Biochemist: How does our starting design, a 63-residue minibinder, sit on its target, translation initiation factor 2 subunit beta from Thermoproteota?

Target: MSCVRVRFLEATQTTARVKNVKLLYDYDYLLKRLYERLPTKGAKATRFEVPRLAVVRVGGKTIIRNFREICDALRREPRLVMRYLLRELATSGTYDDESGALTLNIRVQSQTLNALMDRFVKTYVICPTCGAPDTRLEKRGRTWVLICEACGAEQPVPTF

Starting design: GKTYTYDYKDDGNWLLFNIYDDDGGYKSILFYFDIDDEEERKRKKKKVIKKFKKKFKKKYLNQ

Here is the predicted structure of the unmutated complex.
């Protein structure tokens, strides 16, 4: 599939292209997009849009009802993203591909999940060189490498 | 009325179970074992695998 266009991160003021690249680096801007589920200022045909987490707590469990949508927006496999969350929360969980929901076997606040997802995006999705979210992860032996398809940069990232 | 299968992967601090149906649907159950002692971690993983196999047989093969 084509890459999500990346205009959500704050860009520098030199050009429209440079401004869009800076918007990709702006962590607070990305957090706002993830939380609000609103398009960026300007065009509705924007770019890297990540839906807000739809979180429900039931008993001792927490359910992210739209987990597959989130993973699709990040262009990451659901089992990879759930692995990250479960390690950070030190718990187990179940992903159901029919419903697209992730169930966490702990009670956790939406704010905590938002913070974890923001860290995931910054570390494992956004290219640290050019700020584009058009990236992929590649396993090379015992290490993981983040590869930017926009600028070609390669950077090792922590495994989990 | 579907046929279900499973696999699992035992990977360091992780234990992943995948349950598949005939239609390409799947469910993944993932455990993280934050246990430094290798023998304790291995023992706890064995218990979880045994419980999973028992639950899978009961839930999906007795239908």
């Amino acid at each position: 599939m084509s890459c999500v266009r990346v205009r959500f991160l704050e860009a520098t003021q030199t050009t429209a292209r440079v401004k869009n690249v800076k918007l990709l680096y702006d962590y607070d801007y990305l957090l706002k997009r993830l939380y609000e589920r609103l398009p960026t200022k300007g065009a509705k045909a924007t770019r890297f849009e990540v839906p807000r987490l739809a979180v429900v707590r039931v008993g001792g469990k927490t359910i992210i009802r739209n987990f597959r949508e989130i993973c699709d927006a990040l262009r990451r496999e659901p089992r990879l993203v759930m692995r990250y969350l479960l390690r950070e929360l030190a718990t187990s969980g179940t992903y159901d591909d029919e419903s697209g929901a992730l169930t966490l076997n702990i009670r956790v606040q939406s704010q905590t999940l938002n913070a974890l997802m923001d860290r995931f995006v910054k570390t494992y999705v956004i290219c640290p060189t050019c700020g584009a979210p058009d990236t992929r992860l590649e396993k090379r032996g015992r290490t993981w490498v983040l590869i930017c398809e926009a600028c070609g940069a390669e950077q090792p990232v922590p495994t989990f | 009325g579907k046929t279900y299968t499973y696999d699992y992967k035992d990977d360091g601090n992780w234990l992943l179970f995948n349950i598949y149906d005939d239609d390409g649907g799947y469910k993944s159950i993932l455990f993280y074992f934050d246990i430094d002692d290798e023998e304790e971690r291995k023992r706890k993983k064995k218990k979880v695998i045994k419980k999973f196999k028992k639950k899978f047989k009961k839930k999906y093969l007795n239908q």

Structural biologist: The structures are computed rather than measured, so every binding effect is a prediction. The binder's third strand pairs with a target strand, with backbone hydrogen bonds from binder Y26, S28 and L30 to target D97, Y95 and G93. Nearby, binder W14 lies against a target helix, whose R83 forms a salt bridge with binder D11 and whose R79 hydrogen-bonds to binder N18. Each step makes substitutions in the baseline, the best binder so far.

Biochemist: Binder Y26 rests against target R79, Y95 and D97. What does Y26->S do?

Structural biologist: The predicted effect is negative. Serine keeps the backbone bond and hydrogen-bonds to target R79, but the binder shifts and its N18 loses that arginine. In this setting, the new bond probably cannot repay the lost packing.

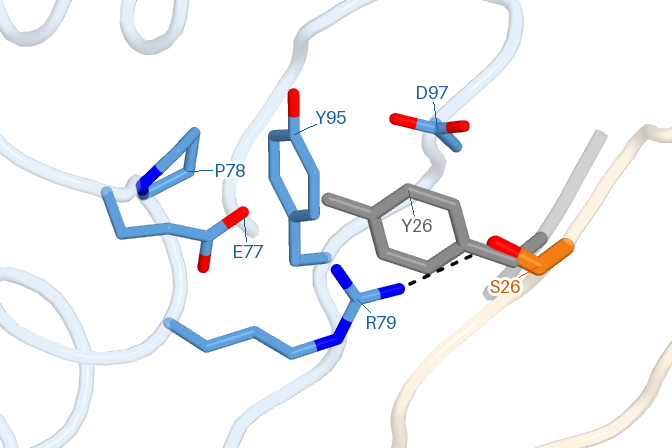
Y26->S near target R79, Y95 and D97, with the old side chain gray, the new one orange and target residues blue. The close-ups each come from a single predicted structure, whose polar contacts are dashed; only those that persist from model to model count as bonds in the text.

Biochemist: What about Y26->N + S28->R + L30->Q? Binder S28 touches target R79, and L30 meets target M82, R83 and L86.

Structural biologist: The modelled interaction gets much weaker, and the binder has no reliable placement. Losing hydrophobic packing and putting arginine beside target R79 could both contribute.

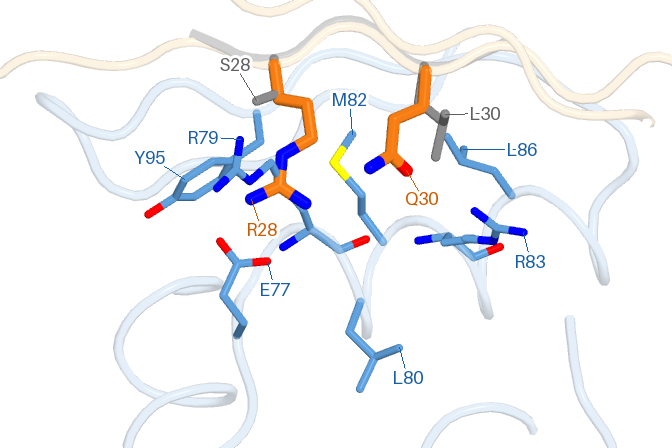
L30->Q and S28->R overlaid on the earlier pose, near target R79, M82, R83 and L86.

Biochemist: Take W14->Y + K27->E + L30->F. Binder W14 contacts target R83, L86, R87 and F160, while K27 lies along target T94 and D96.

Structural biologist: That is predicted to impair binding severely, leaving the arrangement uncertain. Shrinking the tryptophan is a plausible cause, but this step cannot separate the substitutions.

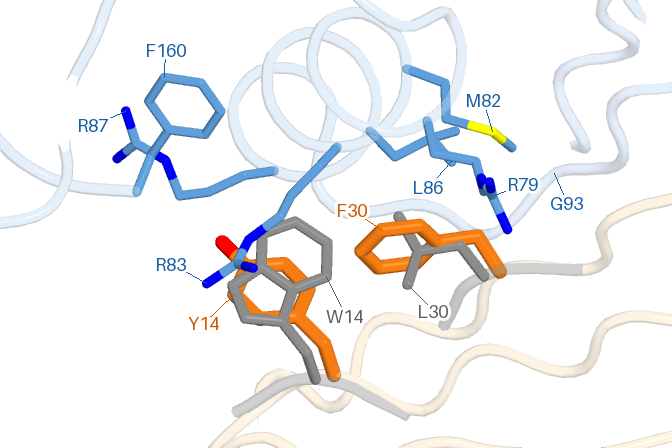
L30->F and W14->Y with target M82, R83, L86, R87 and F160.

Biochemist: And D21->L + Y26->F + F31->H? Binder D21, in a loop, has no consistent partner, and F31 touches target S92.

Structural biologist: The predicted effect is about neutral, so the baseline stays. Phenylalanine keeps the tyrosine's contacts, suggesting the hydroxyl is dispensable, and histidine still meets target S92. The pose moves and L21 reaches target E98, but binder D23 also approaches that glutamate, so repulsion may offset any gain.

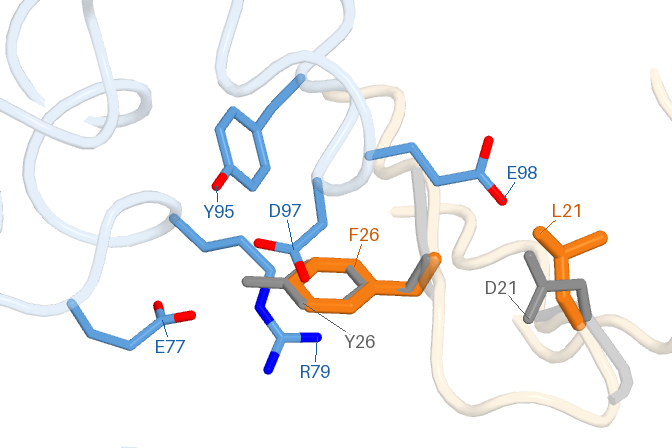
Y26->F and D21->L near target R79, Y95, D97 and E98, with the old binder superposed on the new pose.

Biochemist: How does L30->Y fare alone, replacing the leucine against target M82, R83 and L86?

Structural biologist: The modelled interaction gets weaker. Tyrosine retains those neighbours and adds target R79 as the binder repositions. The contacts alone don't explain the loss.

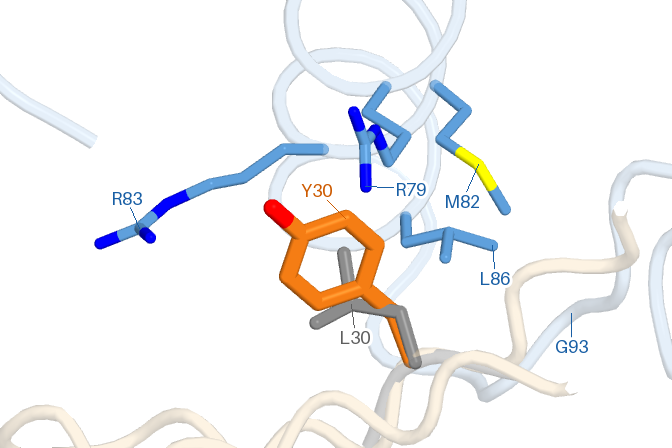
L30->Y near target R79, M82, R83 and L86, with the old binder superposed on the new pose.

Biochemist: Consider G25->L + Y26->S + Y32->F. Binder G25 is a loop residue without a steady contact, Y26 covers target R79, Y95 and D97, and Y32 leans on target R87.

Structural biologist: The predicted effect is positive, and this becomes the baseline. L25 now packs against target R79, S26 keeps the backbone bond, and F32 stays on target R87. The pose shifts, and binder D11 and N18 lose their bonds to the target arginines. Leucine may replace packing that serine gives up, though no substitution can be credited alone.

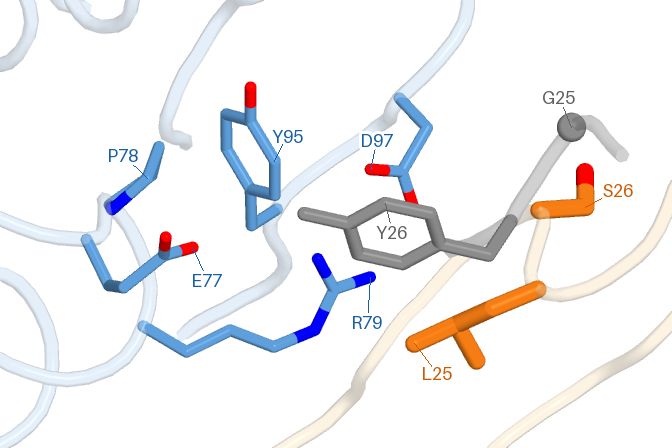
Y26->S and G25->L with target P78, R79, Y95 and D97.

Biochemist: From there, what about S26->Y + I29->F + L30->H? S26 bonds to the backbone of target D97, I29 touches target T94, and L30 now meets target R83 and L86.

Structural biologist: The modelled interaction becomes far weaker. Tyrosine does not recover its former packing, and F29 touches target T94 while binder K27 loses it. Histidine sits against target R79, M82 and R83, where its polar ring may be a poor match.

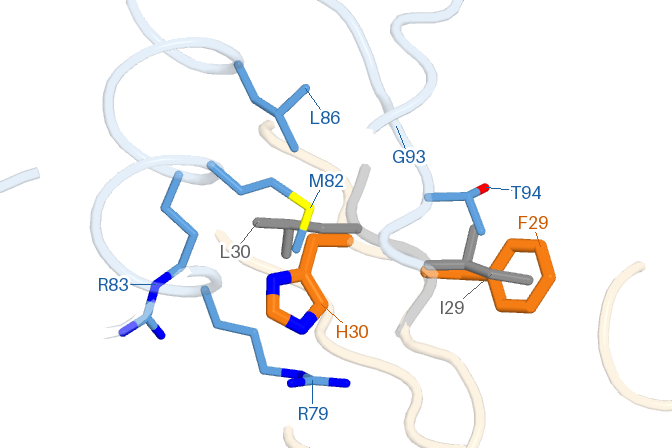
L30->H and I29->F with target R79, M82, R83 and T94.

Biochemist: What happens with W14->D + I29->L + F31->E? The old side chains touch the target's helix and F160, its T94 and its S92, respectively.

Structural biologist: The predicted effect is strongly negative. Binder D14 and D11 form salt bridges with target R83, and K27 trades target T94 for a bridge to target D96. E31 stays on target S92, while L29 only grazes the surface. The added charge pairs apparently cannot replace broad packing.

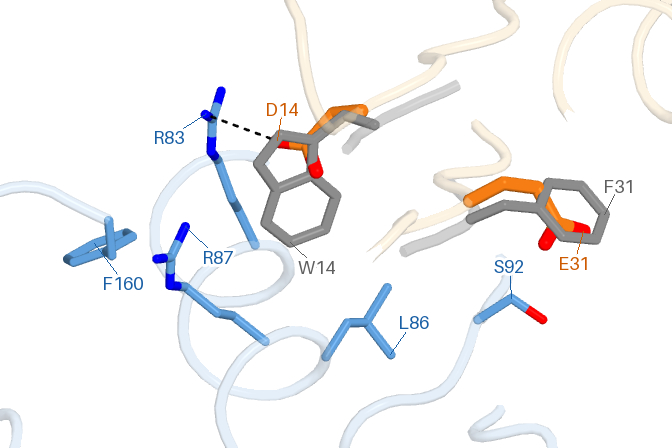
W14->D and F31->E with target R83, L86, R87, S92 and F160.

Biochemist: And L25->K, changing the leucine that rests on target R79?

Structural biologist: It is predicted to impair binding. Lysine contacts target E98 instead, and in the altered pose binder D11 regains its salt bridge while S26 adds hydrogen bonds to target R79 and D97. This suggests that nonpolar contact with the arginine is worth more than those polar gains.

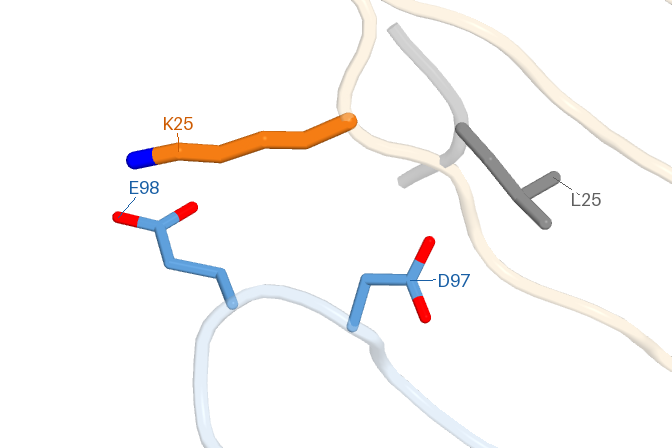
L25->K near target D97 and E98, with the old binder superposed on the new pose.

Biochemist: Binder W14 still spans target R83, L86, R87 and F160. What does W14->L do?

Structural biologist: The modelled interaction gets much weaker, with no dependable pose. Leucine is hydrophobic too, but probably lacks the reach and flat face needed to cover that patch.

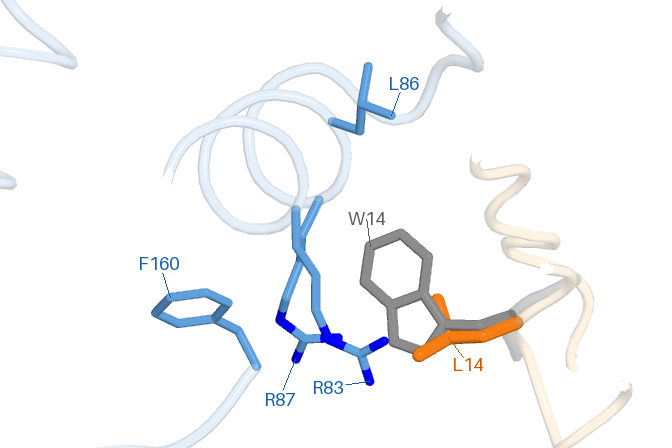
W14->L overlaid on the earlier pose, near target R83, L86, R87 and F160.

Biochemist: How about L25->A + S28->G + L30->K? L25 and S28 both touch target R79, the serine also hydrogen-bonding to it, and L30 meets target R83 and L86.

Structural biologist: Together they have a large negative predicted effect, and the binder cannot be placed with confidence. Likely liabilities include less contact with target R79, a flexible glycine in the pairing strand, and lysine facing an arginine-rich helix.

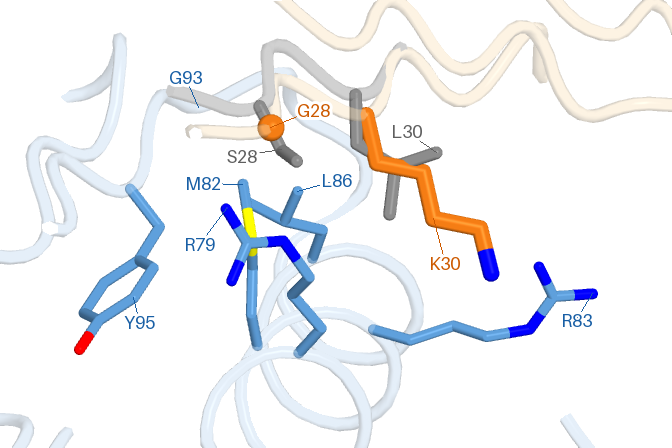
L30->K and S28->G overlaid on the earlier pose, near target R79, R83, L86 and Y95.

Biochemist: What does L30->Y do on this baseline, where leucine contacts target R83 and L86?

Structural biologist: Here it is predicted to improve binding, and it is carried forward. Tyrosine lies against target R79, M82 and R83 and preserves the backbone bond to target G93. The same substitution was unfavorable in the starting design, so perhaps the pose that came with L25, S26 and F32 accommodates the ring better.

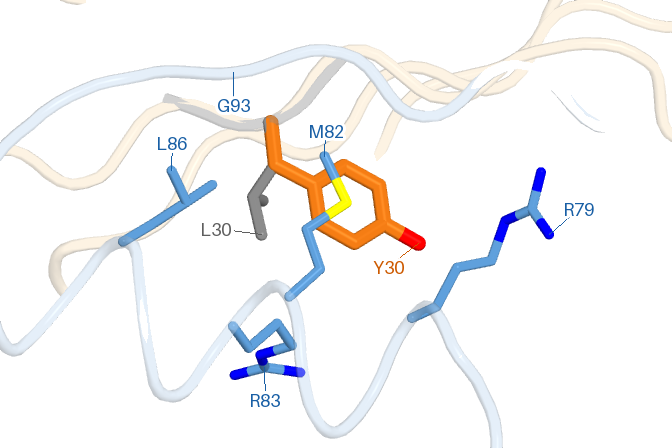
L30->Y with target R79, M82, R83, L86 and G93.

Biochemist: Take W14->E + Y30->L + F32->D. All three rings lie on the target helix, with F32 at target R87.

Structural biologist: The modelled interaction gets drastically weaker, and no trustworthy arrangement emerges. Acids might seem suited to arginines, but these arginines appear to serve mainly as packing surfaces.

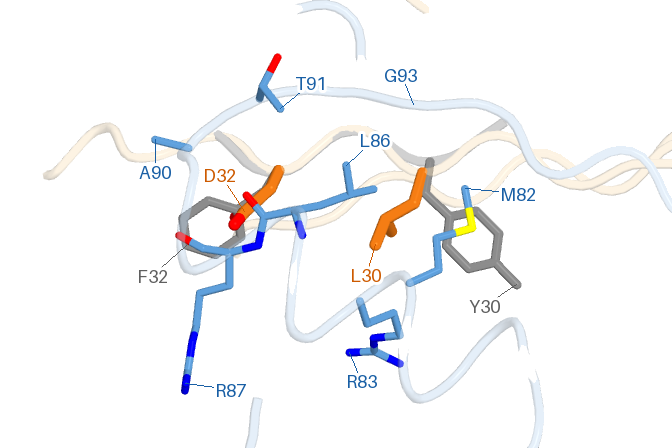
Y30->L and F32->D overlaid on the earlier pose, near target M82, R83, L86 and R87.

Biochemist: And Y30->F, removing the hydroxyl from the ring against target R79, M82 and R83?

Structural biologist: Predicted binding is essentially unchanged, and the baseline keeps tyrosine. Phenylalanine makes the same contacts, so the ring probably does the work.

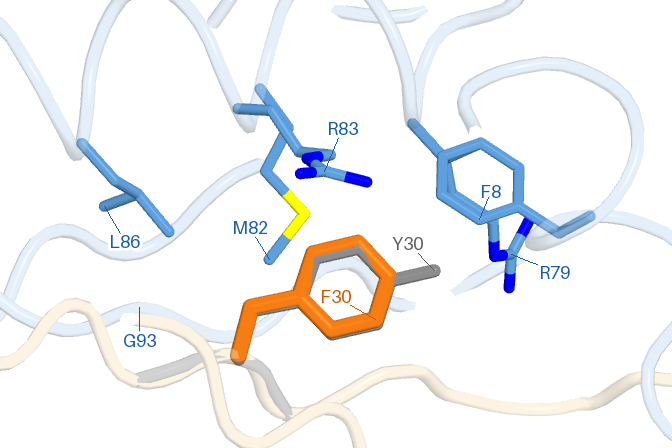
Y30->F near target R79, M82 and R83, with the old binder superposed on the new pose.

Biochemist: What about W14->F + S28->R + I29->Y? W14 covers its helix patch, S28 bonds to target R79, and I29 touches target T94.

Structural biologist: That is predicted to impair binding greatly, leaving the pose unresolved. A smaller ring at binder position 14 and a positive charge near target R79 are both suspects, while the tyrosine's part is unknown.

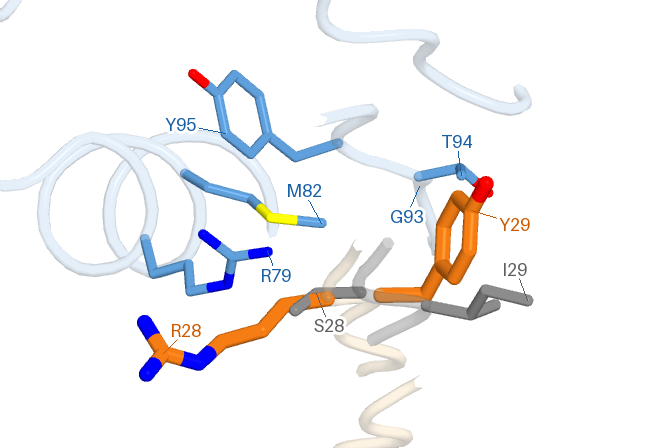
S28->R and I29->Y overlaid on the earlier pose, near target R79, T94 and Y95.

Biochemist: How does W14->Y fare by itself, at the patch formed by target R83, L86, R87 and F160?

Structural biologist: The predicted effect is sharply negative. Tyrosine hydrogen-bonds to the backbone of target R83 and keeps the other neighbours except L86. As the binder shifts, its Y30 reaches target L86, F32 reaches target A90, and D11 regains its salt bridge. None of that seems to make up for tryptophan's larger surface.

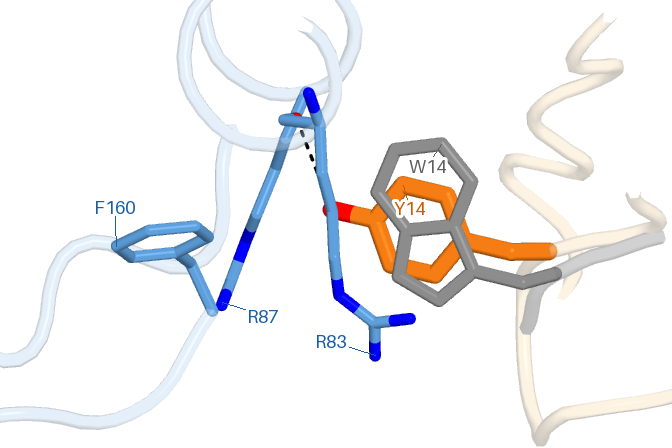
W14->Y near target R83, R87 and F160, with the old binder superposed on the new pose.

Biochemist: And W14->E + L25->D + F32->L? Besides the tryptophan's patch, that involves the contacts with target R79 and R87.

Structural biologist: The modelled interaction gets far weaker, without a credible placement. Stripping packing surface from both ends of the interface probably costs more than the acids can return.

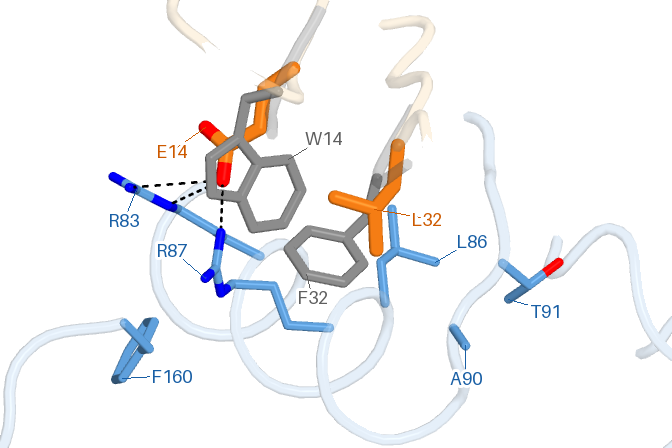
W14->E and F32->L with target R83, L86, R87 and F160.

Biochemist: Which design comes out best overall?

Structural biologist: The one carrying G25->L + Y26->S + L30->Y + Y32->F. It is predicted to bind far better than the start, and its interface is modelled with confidence.

Final design: GKTYTYDYKDDGNWLLFNIYDDDGLSKSIYFFFDIDDEEERKRKKKKVIKKFKKKFKKKYLNQ

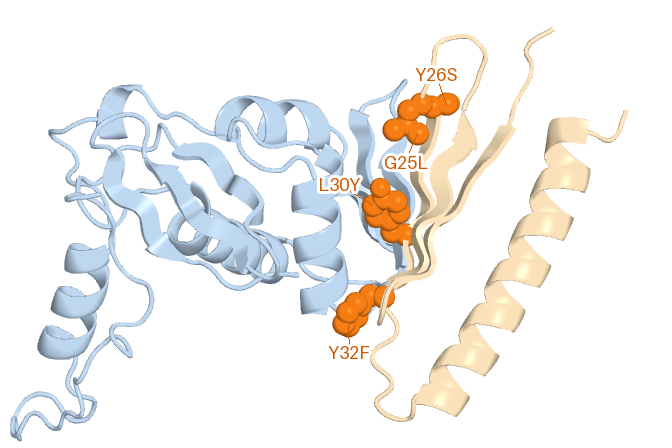
The final complex, with the target pale blue, the binder pale orange and side chains that differ from the start as orange spheres.

Biochemist: So what does this target want from a binder?

Structural biologist: The predictions favor a strand that pairs with target G93, Y95 and D97 while broad side chains cover the neighbouring helix. The clearest preference is tryptophan at binder position 14, where neither leucine nor tyrosine suffices. They also favor leucine at 25 against target R79 and, in the design with L25, S26 and F32, tyrosine or phenylalanine at 30. A small serine at 28 and an aromatic ring at 32 look worth keeping, although those positions only change alongside others.

The predictions argue against shrinking the tryptophan, putting lysine at 25 and, less directly, placing positive charges at 28 or 30. They also discourage trading packing for salt bridges: despite its arginines, this helix appears to prefer aromatic and nonpolar partners.